A helical minibinder against a plasmid-related protein from Bacillales

The starting design is a 63-residue minibinder that lays two helices, joined by a loop, against a plasmid-related protein from Bacillales, possibly a single domain of it. All structures and binding outcomes described here are computed predictions, and none is an experimental measurement.

Target: MISAFCRQYPIKHIKNKHAAIFAAYHRDIPNIISNPDYVGQNPKEPSSIELYKFLTDHLLVAIKLDPSGYLYLSSFYDLHNGSDKIKKRLRTGRIVPFSSI

Starting design: MTALERLKRRSQRVDRAGFRLLARRIKKHIRGEEKDEDKKEKRRLRRLMRRMGRYIRIFLDMQ

Folding the sequences together gives this model.
């Protein structure tokens, strides 16, 4: 195995906190990362990047670059009231369409 | 250095390059720059993002 994602944030924590979403969508995580609808940063977490994809639910993958230089999957969950939240985050500049970058 | 270690270091570089380029593009657009990225630059980012997705799939398959 050669993926940098294996180092820091245990998948166990995501499975425990968001078990139903992980069970339903974990196979989609690679596609969410490779081809999101929107991307951005949470201003409260400047070391992470958020990747958004609509797949019946509004899914959010967060990735971080740790001080050692390894990327890790820090969060995976569904965005409640996602349509409204995405509109607001676009308006405030927290996220941008992936198609524009 | 072994072949496996060389592959691991290459994976780390690709993952970091993709993350850093994505972060730079986000900041550029948040600052309100009017110019869209050109076709070559969009393809470069997409290539790096696809590689990141492939690597995370391998990681998740091992869990």
């Amino acid at each position: 195995m050669i993926s940098a994602f294996c180092r820091q944030y245990p998948i166990k924590h995501i499975k425990n906190k968001h078990a139903a979403i992980f069970a339903a969508y974990h196979r989609d995580i690679p596609n969410i990362i490779s081809n999101p609808d929107y991307v951005g940063q949470n201003p409260k977490e400047p070391s992470s990047i958020e990747l958004y994809k609509f797949l019946t639910d509004h899914l959010l993958v967060a990735i971080k670059l740790d001080p050692s230089g390894y990327l890790y999957l820090s969060s995976f969950y569904d965005l409640h009231n996602g349509s409204d939240k995405i509109k607001k985050r676009l308006r405030t500049g927290r996220i941008v369409p992936f198609s524009s970058i | 250095m072994t072949a496996l270690e060389r592959l691991k270091r290459r994976s780390q570089r690709v993952d970091r390059a993709g993350f850093r380029l994505l972060a730079r593009r986000i900041k550029k657009h948040i600052r309100g720059e009017e110019k869209d990225e050109d076709k070559k630059e969009k393809r470069r980012l997409r290539r790096l993002m696809r590689r990141m997705g492939r690597y995370i799939r391998i990681f998740l398959d091992m869990q």

On the binder's first helix, Phe19, Leu22 and Ile26 cover a largely nonpolar stretch of target strands that includes Val39, Ile49 and Ile63. On the second, Leu45, Arg46 and Met49 gather around the target's Phe98, while Ile56, Phe59 and Leu60 reach a patch formed by the target's Phe5, Ile11, Ile29 and Ile33. Each variant is made from, and compared with, the best design so far, called the parent.

The first variant, F59Y, is predicted to bind about as tightly as the parent. Near the end of the second helix, the binder's Phe59 rests against the target's Phe5, Cys6 and Ile11. Tyrosine keeps Ile11 and exchanges the others for Arg7. The added hydroxyl finds no hydrogen-bond partner on the target, and the change is not kept.

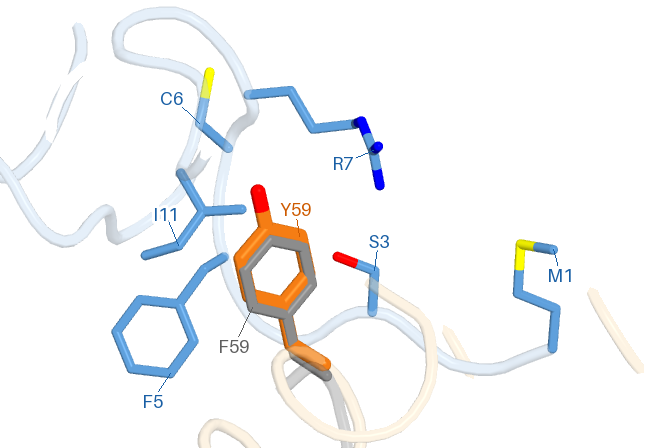
F59Y beside target Phe5, Cys6, Arg7 and Ile11, with the old side chain in gray, the new one in orange and target residues in blue. Throughout, dashed lines are the polar contacts of just the one model drawn; some don't hold up in repeat predictions, and the text doesn't count them.

At the same position, F59E is predicted to be advantageous. Glutamate gives up the ring's contacts and only grazes the target's Ile11, while the neighboring binder residue, Leu60, gains contact with target Phe22. The glutamate's own contacts do not explain the improvement, though it suggests that the ring is dispensable. This variant becomes the parent.

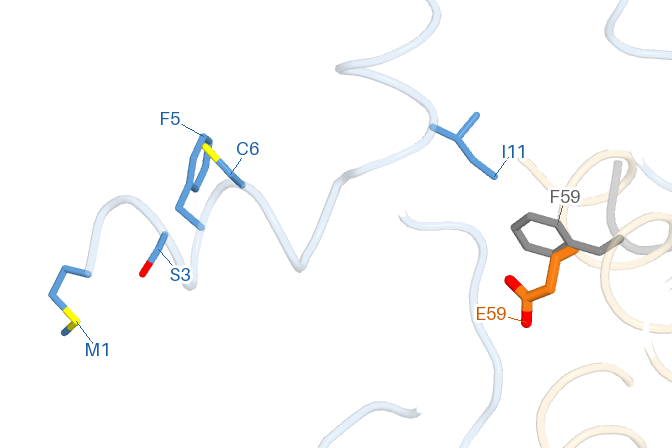
F59E with target Phe5, Cys6 and Ile11.

F19H leaves predicted binding essentially unchanged. The binder's Phe19 lies among the target's Ile49, Ile63, Lys64, Leu65 and Leu71. The smaller, more polar histidine retains Ile49 and Leu65, touches Ser47 and hydrogen-bonds to the backbone of target Pro46. The new bond may just offset the reduced nonpolar contact, and the parent stands.

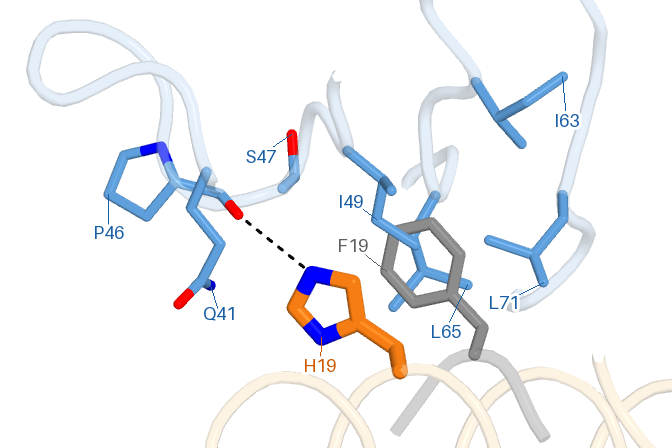
F19H among target Pro46, Ser47, Ile49, Ile63, Leu65 and Leu71.

With F19Y, the design is predicted to bind more tightly. Tyrosine preserves most of the phenylalanine's contacts, including target Ile49, Leu65 and Leu71, and its hydroxyl bonds to the backbone of target Ser47. The binder's Asp15 also gains a bond to the Leu71 backbone. The site seems to reward a polar group when it comes on a ring large enough to maintain the packing. The new parent carries F59E + F19Y.

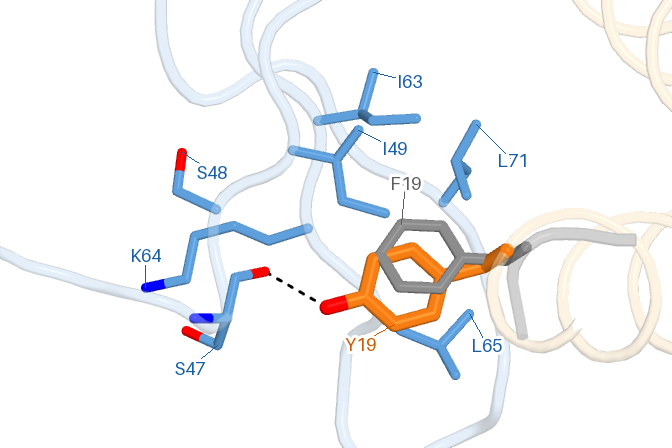
F19Y among target Ser47, Ile49, Lys64, Leu65 and Leu71.

Restoring phenylalanine with E59F is predicted to make little difference. In this parent, the binder's Glu59 lies against the target's Phe5, Arg7 and Tyr9, whereas the restored ring has no stable partner. The earlier preference for glutamate does not reappear, so it may depend on the rest of the design. Glu59 stays.

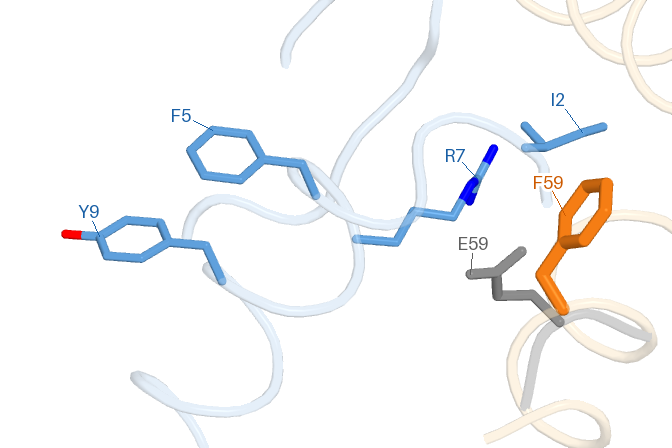
E59F near target Phe5, Arg7 and Tyr9.

E59Y is predicted to be tolerated, without gain. Tyrosine trades the glutamate's contacts for a glancing one with target Cys6. Elsewhere, the binder's Leu60 reaches target Ile29 and its Asp15 loses the bond to target Leu71. Neither aromatic residue finds a snug site here, and the parent is retained.

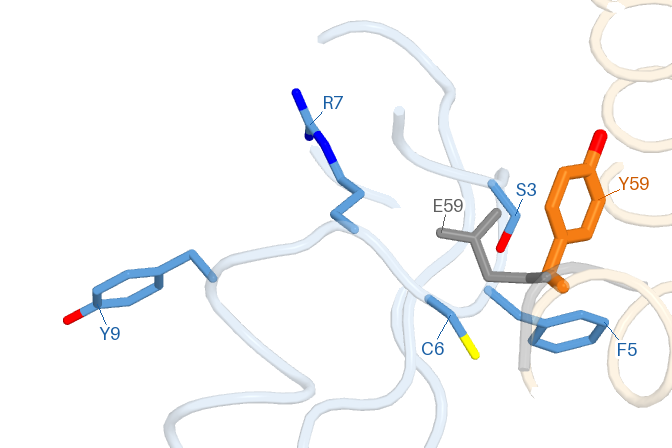
E59Y near target Phe5, Cys6, Arg7 and Tyr9.

The R46M variant is predicted to bind more weakly. From the second helix, the binder's Arg46 both leans on the target's Phe98 and hydrogen-bonds to its backbone. Methionine reproduces the nonpolar contact, but its side chain has no hydrogen-bond donor. The missing bond is a likely cause, although binder Leu22 also loses touch with target Val39. Arginine is kept.

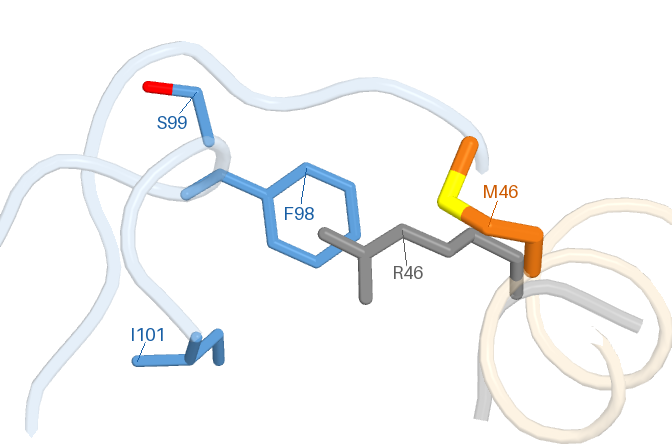
R46M beside target Phe98, Ser99 and Ile101.

No appreciable change in binding is predicted for S11A. The binder's Ser11, on the first helix, touches the target's Phe5, while alanine makes no lasting contact. The serine hydroxyl appears to contribute little, but removing it brings no benefit, and the change is not carried forward.

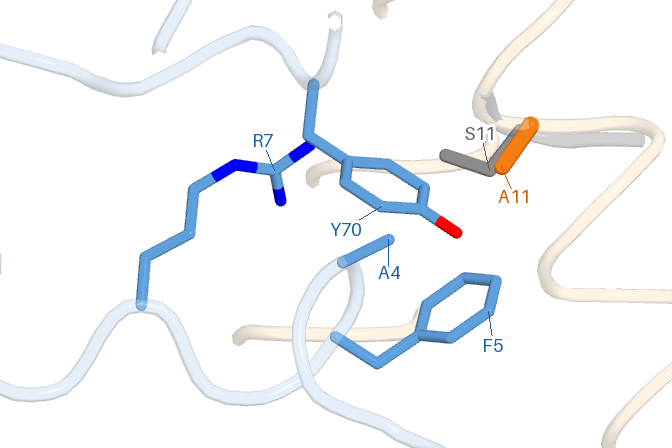
S11A near target Ala4, Phe5, Arg7 and Tyr70.

The double change E59R + M62Y is predicted to bind much as the parent does. Arginine keeps the glutamate's contacts with target Phe5 and Tyr9, adds Tyr70 and bonds to the Leu71 backbone. At binder position 62, tyrosine meets target Ile2 and Cys6, where methionine met Phe5. Even with a charge reversed and new contacts made, the pair has no net effect, and neither change is adopted.

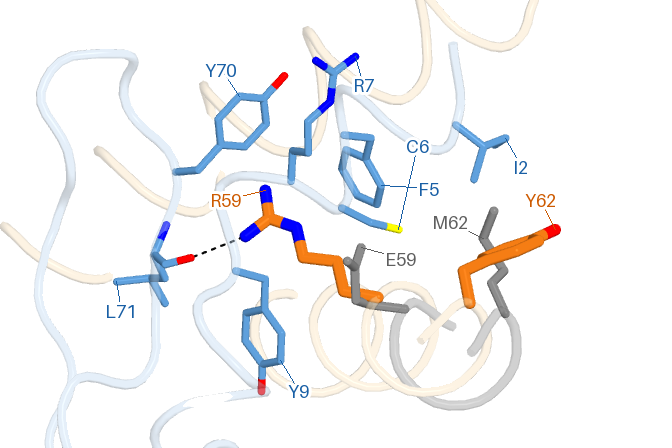
E59R + M62Y with target Ile2, Phe5, Cys6, Tyr9, Tyr70 and Leu71.

L22V is predicted to be damaging. The binder's Leu22 spans the target's strand residues Val39 and Ile49, and the shorter valine reaches only Ile49. The binder shifts on the target, and its Asp15 and Arg25 lose their bonds to the backbones of target Leu71 and Ile101. Leucine's reach probably helps to seat the whole first helix, and it remains in place.

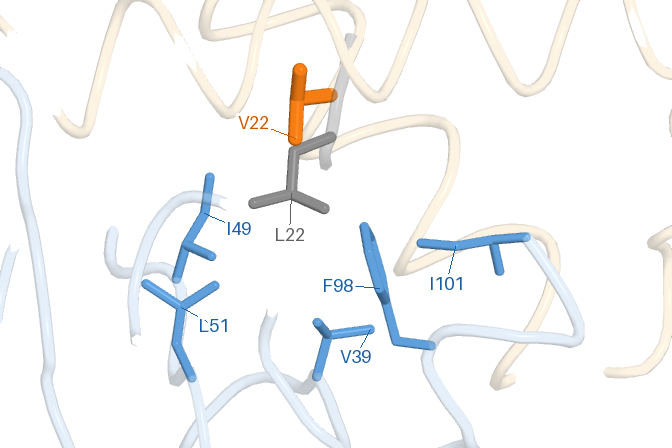
L22V with target Val39, Ile49, Leu51 and Phe98.

Predicted binding is far weaker with L45I. The binder's Leu45 fits against the target's Phe98 and Ile101, but isoleucine only brushes Phe98. The binder also loses the contact of Leu22 with target Val39 and the bond from Arg25 to target Ile101. Since the two side chains are isomers, shape is the likely cause: branching next to the backbone puts the bulk in a different place. The change is dropped.

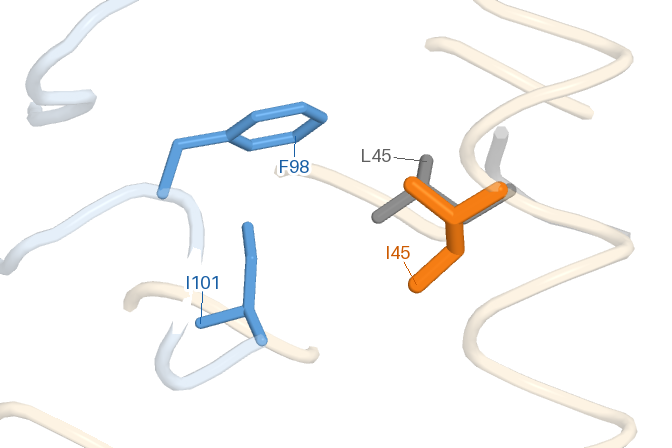
L45I against target Phe98 and Ile101.

The same exchange farther along the helix, L60I, is predicted to weaken binding. The binder's Leu60 touches target Pro30, whereas isoleucine meets Ile29, and binder Met52 loses target Ile33. Binder Arg57 gains a bond to the backbone of target His26, apparently too little to compensate. Side-chain shape may matter here too, and leucine stays.

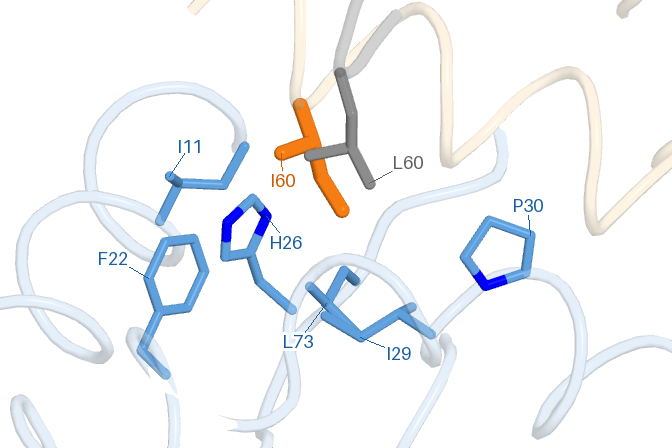
L60I near target His26, Ile29 and Pro30.

In the binder's loop, E34W is predicted to be damaging. Glu34 only skims the target's Ser100 and Ile101, and tryptophan finds no steady hold. Hydrogen bonds rearrange as far away as the binder's Gln12 and Asp15. The local contacts do not account for the loss, though a large ring with nothing to cover is an unpromising replacement for a charged loop residue. The parent is unchanged.

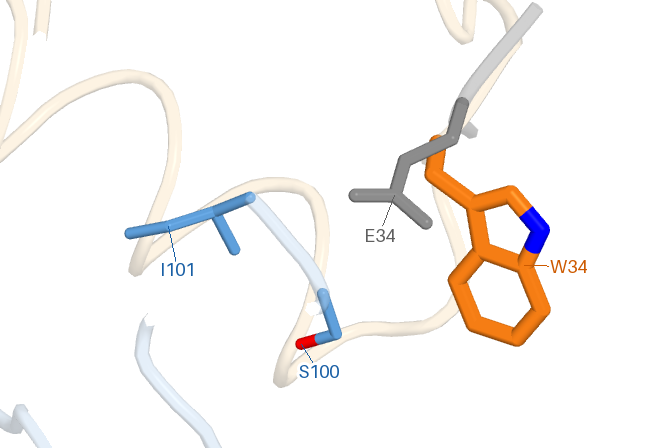
E34W near target Ser100 and Ile101.

A23Y is predicted to be tolerated, with binding close to the parent's. The binder's Ala23 is just within reach of the target's Gln41 and Ile49. Tyrosine lies against both and hydrogen-bonds to Gln41, but the adjacent binder Leu22 loses target Val39. There seems to be room for a ring, perhaps at some cost to its neighbor, and alanine is retained.

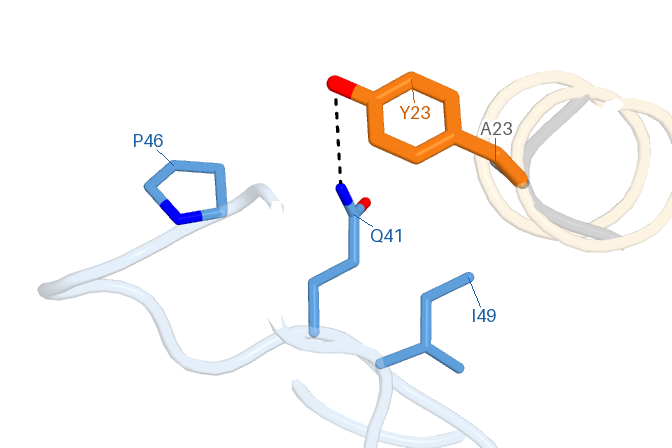
A23Y with target Gln41, Pro46 and Ile49.

The L22E variant is predicted to bind far more weakly. Where the binder's Leu22 covered target Val39 and Ile49, no reliable bound arrangement emerges, so new contacts cannot be described. Burying a carboxylate against these nonpolar side chains would cost it its water with no partner in return. Together with the valine result, this suggests a need for both reach and hydrophobicity, and Leu22 stays.

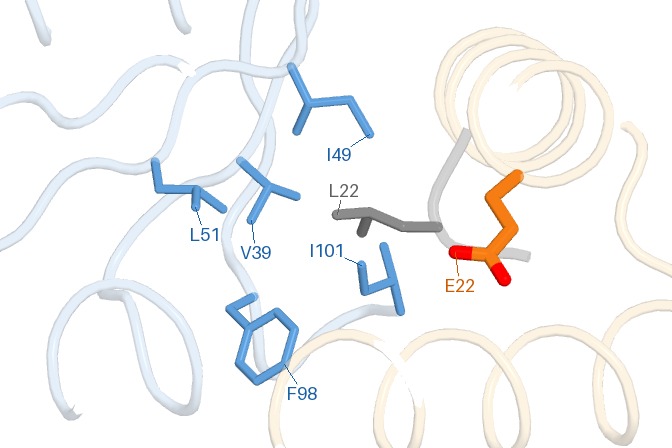
L22E with target Val39, Ile49, Leu51 and Phe98.

Combined, R16K + A23M are predicted to weaken binding. Lysine keeps the arginine's contact with target Gly69, and methionine extends over target Gln41, Ser47 and Ile49. Meanwhile, the binder's Leu22 and Leu45 lose target Val39 and Phe98, respectively. Those losses may outweigh the added surface, but neither change is tested alone, so neither can be singled out. Both are discarded.

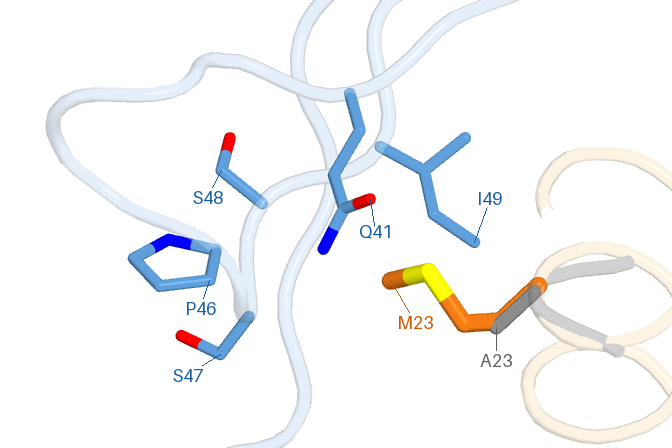
A23M beside target Gln41, Ser47 and Ile49.

The pair D15N + I56A is predicted to bind more tightly. Asparagine still touches target Leu71, but gives up the aspartate's bond to that backbone, its contact with Tyr70 and its salt bridge to target Arg7. Alanine meets target Phe5, where isoleucine met Tyr9 and Ile33. Elsewhere, binder Arg9 reaches target Ile2, and binder Gln12 bonds to the backbones of target Ser3 and Leu71. The target's N-terminal segment may settle better against the binder, though the credit cannot be divided between the changes. Both pass into the new parent.

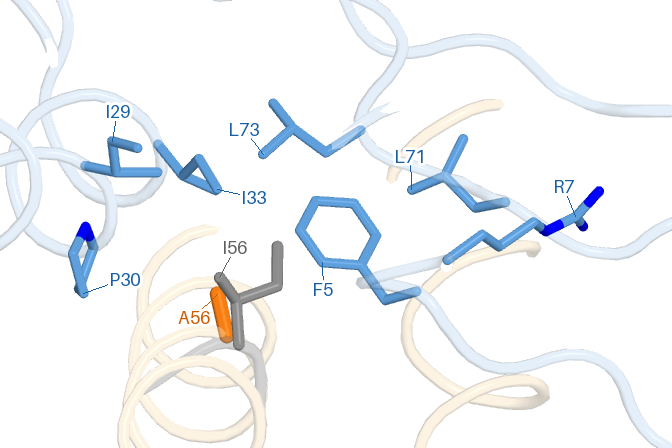
I56A with target Phe5, Ile29, Pro30 and Ile33.

E59V is predicted to bind more weakly than this parent. The binder's Glu59 now lies against the target's Phe5 and Cys6 and hydrogen-bonds to their backbones. Valine can make no such side-chain bonds and has no stable contact, and the binder's Arg9 and Gln12 lose their links to target Ile2 and Ser3. Glutamate may help to hold that segment in this parent, a role it did not show when aromatic replacements were tolerated. It is kept.

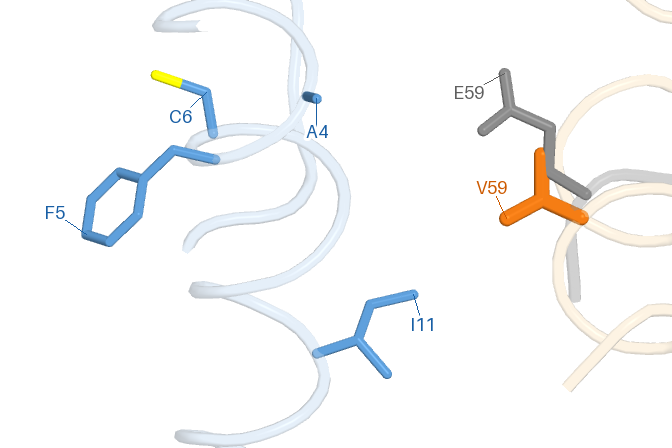
E59V near target Ala4, Phe5, Cys6 and Ile11.

The best design overall carries D15N + F19Y + I56A + F59E. It is predicted to bind much more tightly than the starting design, and its interface is modelled with confidence.

Final design: MTALERLKRRSQRVNRAGYRLLARRIKKHIRGEEKDEDKKEKRRLRRLMRRMGRYARIELDMQ

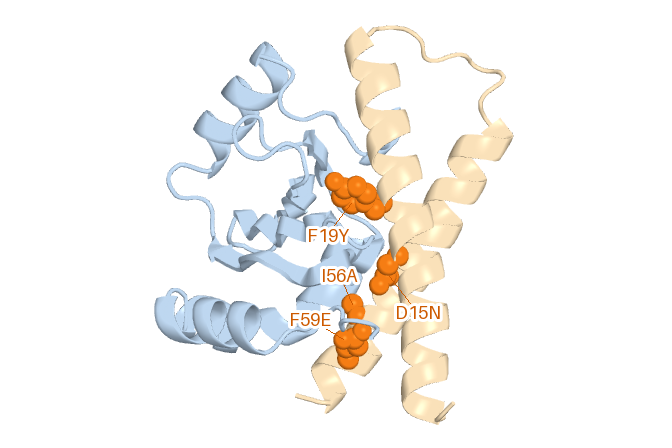
The whole final complex, with the target in pale blue, the binder in pale orange and the side chains that differ from the start as orange spheres.

Against this target, the predictions favor a well-fitted nonpolar core bordered by hydrogen bonds to the target's backbone. The core needs leucine at binder position 22, across target Val39 and Ile49, and at 45, against target Phe98 and Ile101. Leucine is also preferred to isoleucine at 60. At the border, the favored residues combine packing with a backbone bond: tyrosine at binder position 19, reaching target Ser47, and arginine at 46, reaching target Phe98.

Near the target's N-terminus, the predictions favor asparagine at binder position 15 and alanine at 56 as a pair, accompanied by glutamate at 59 and by backbone bonds from binder Gln12. They argue against charge or a shorter side chain at 22, methionine at 46, tryptophan at loop position 34, and the tested β-branched replacements at 45, 59 and 60. Extra contacts at binder positions 23 and 62 bring no predicted gain in the variants tried, so keeping the core leucines seated appears to matter more than covering additional surface.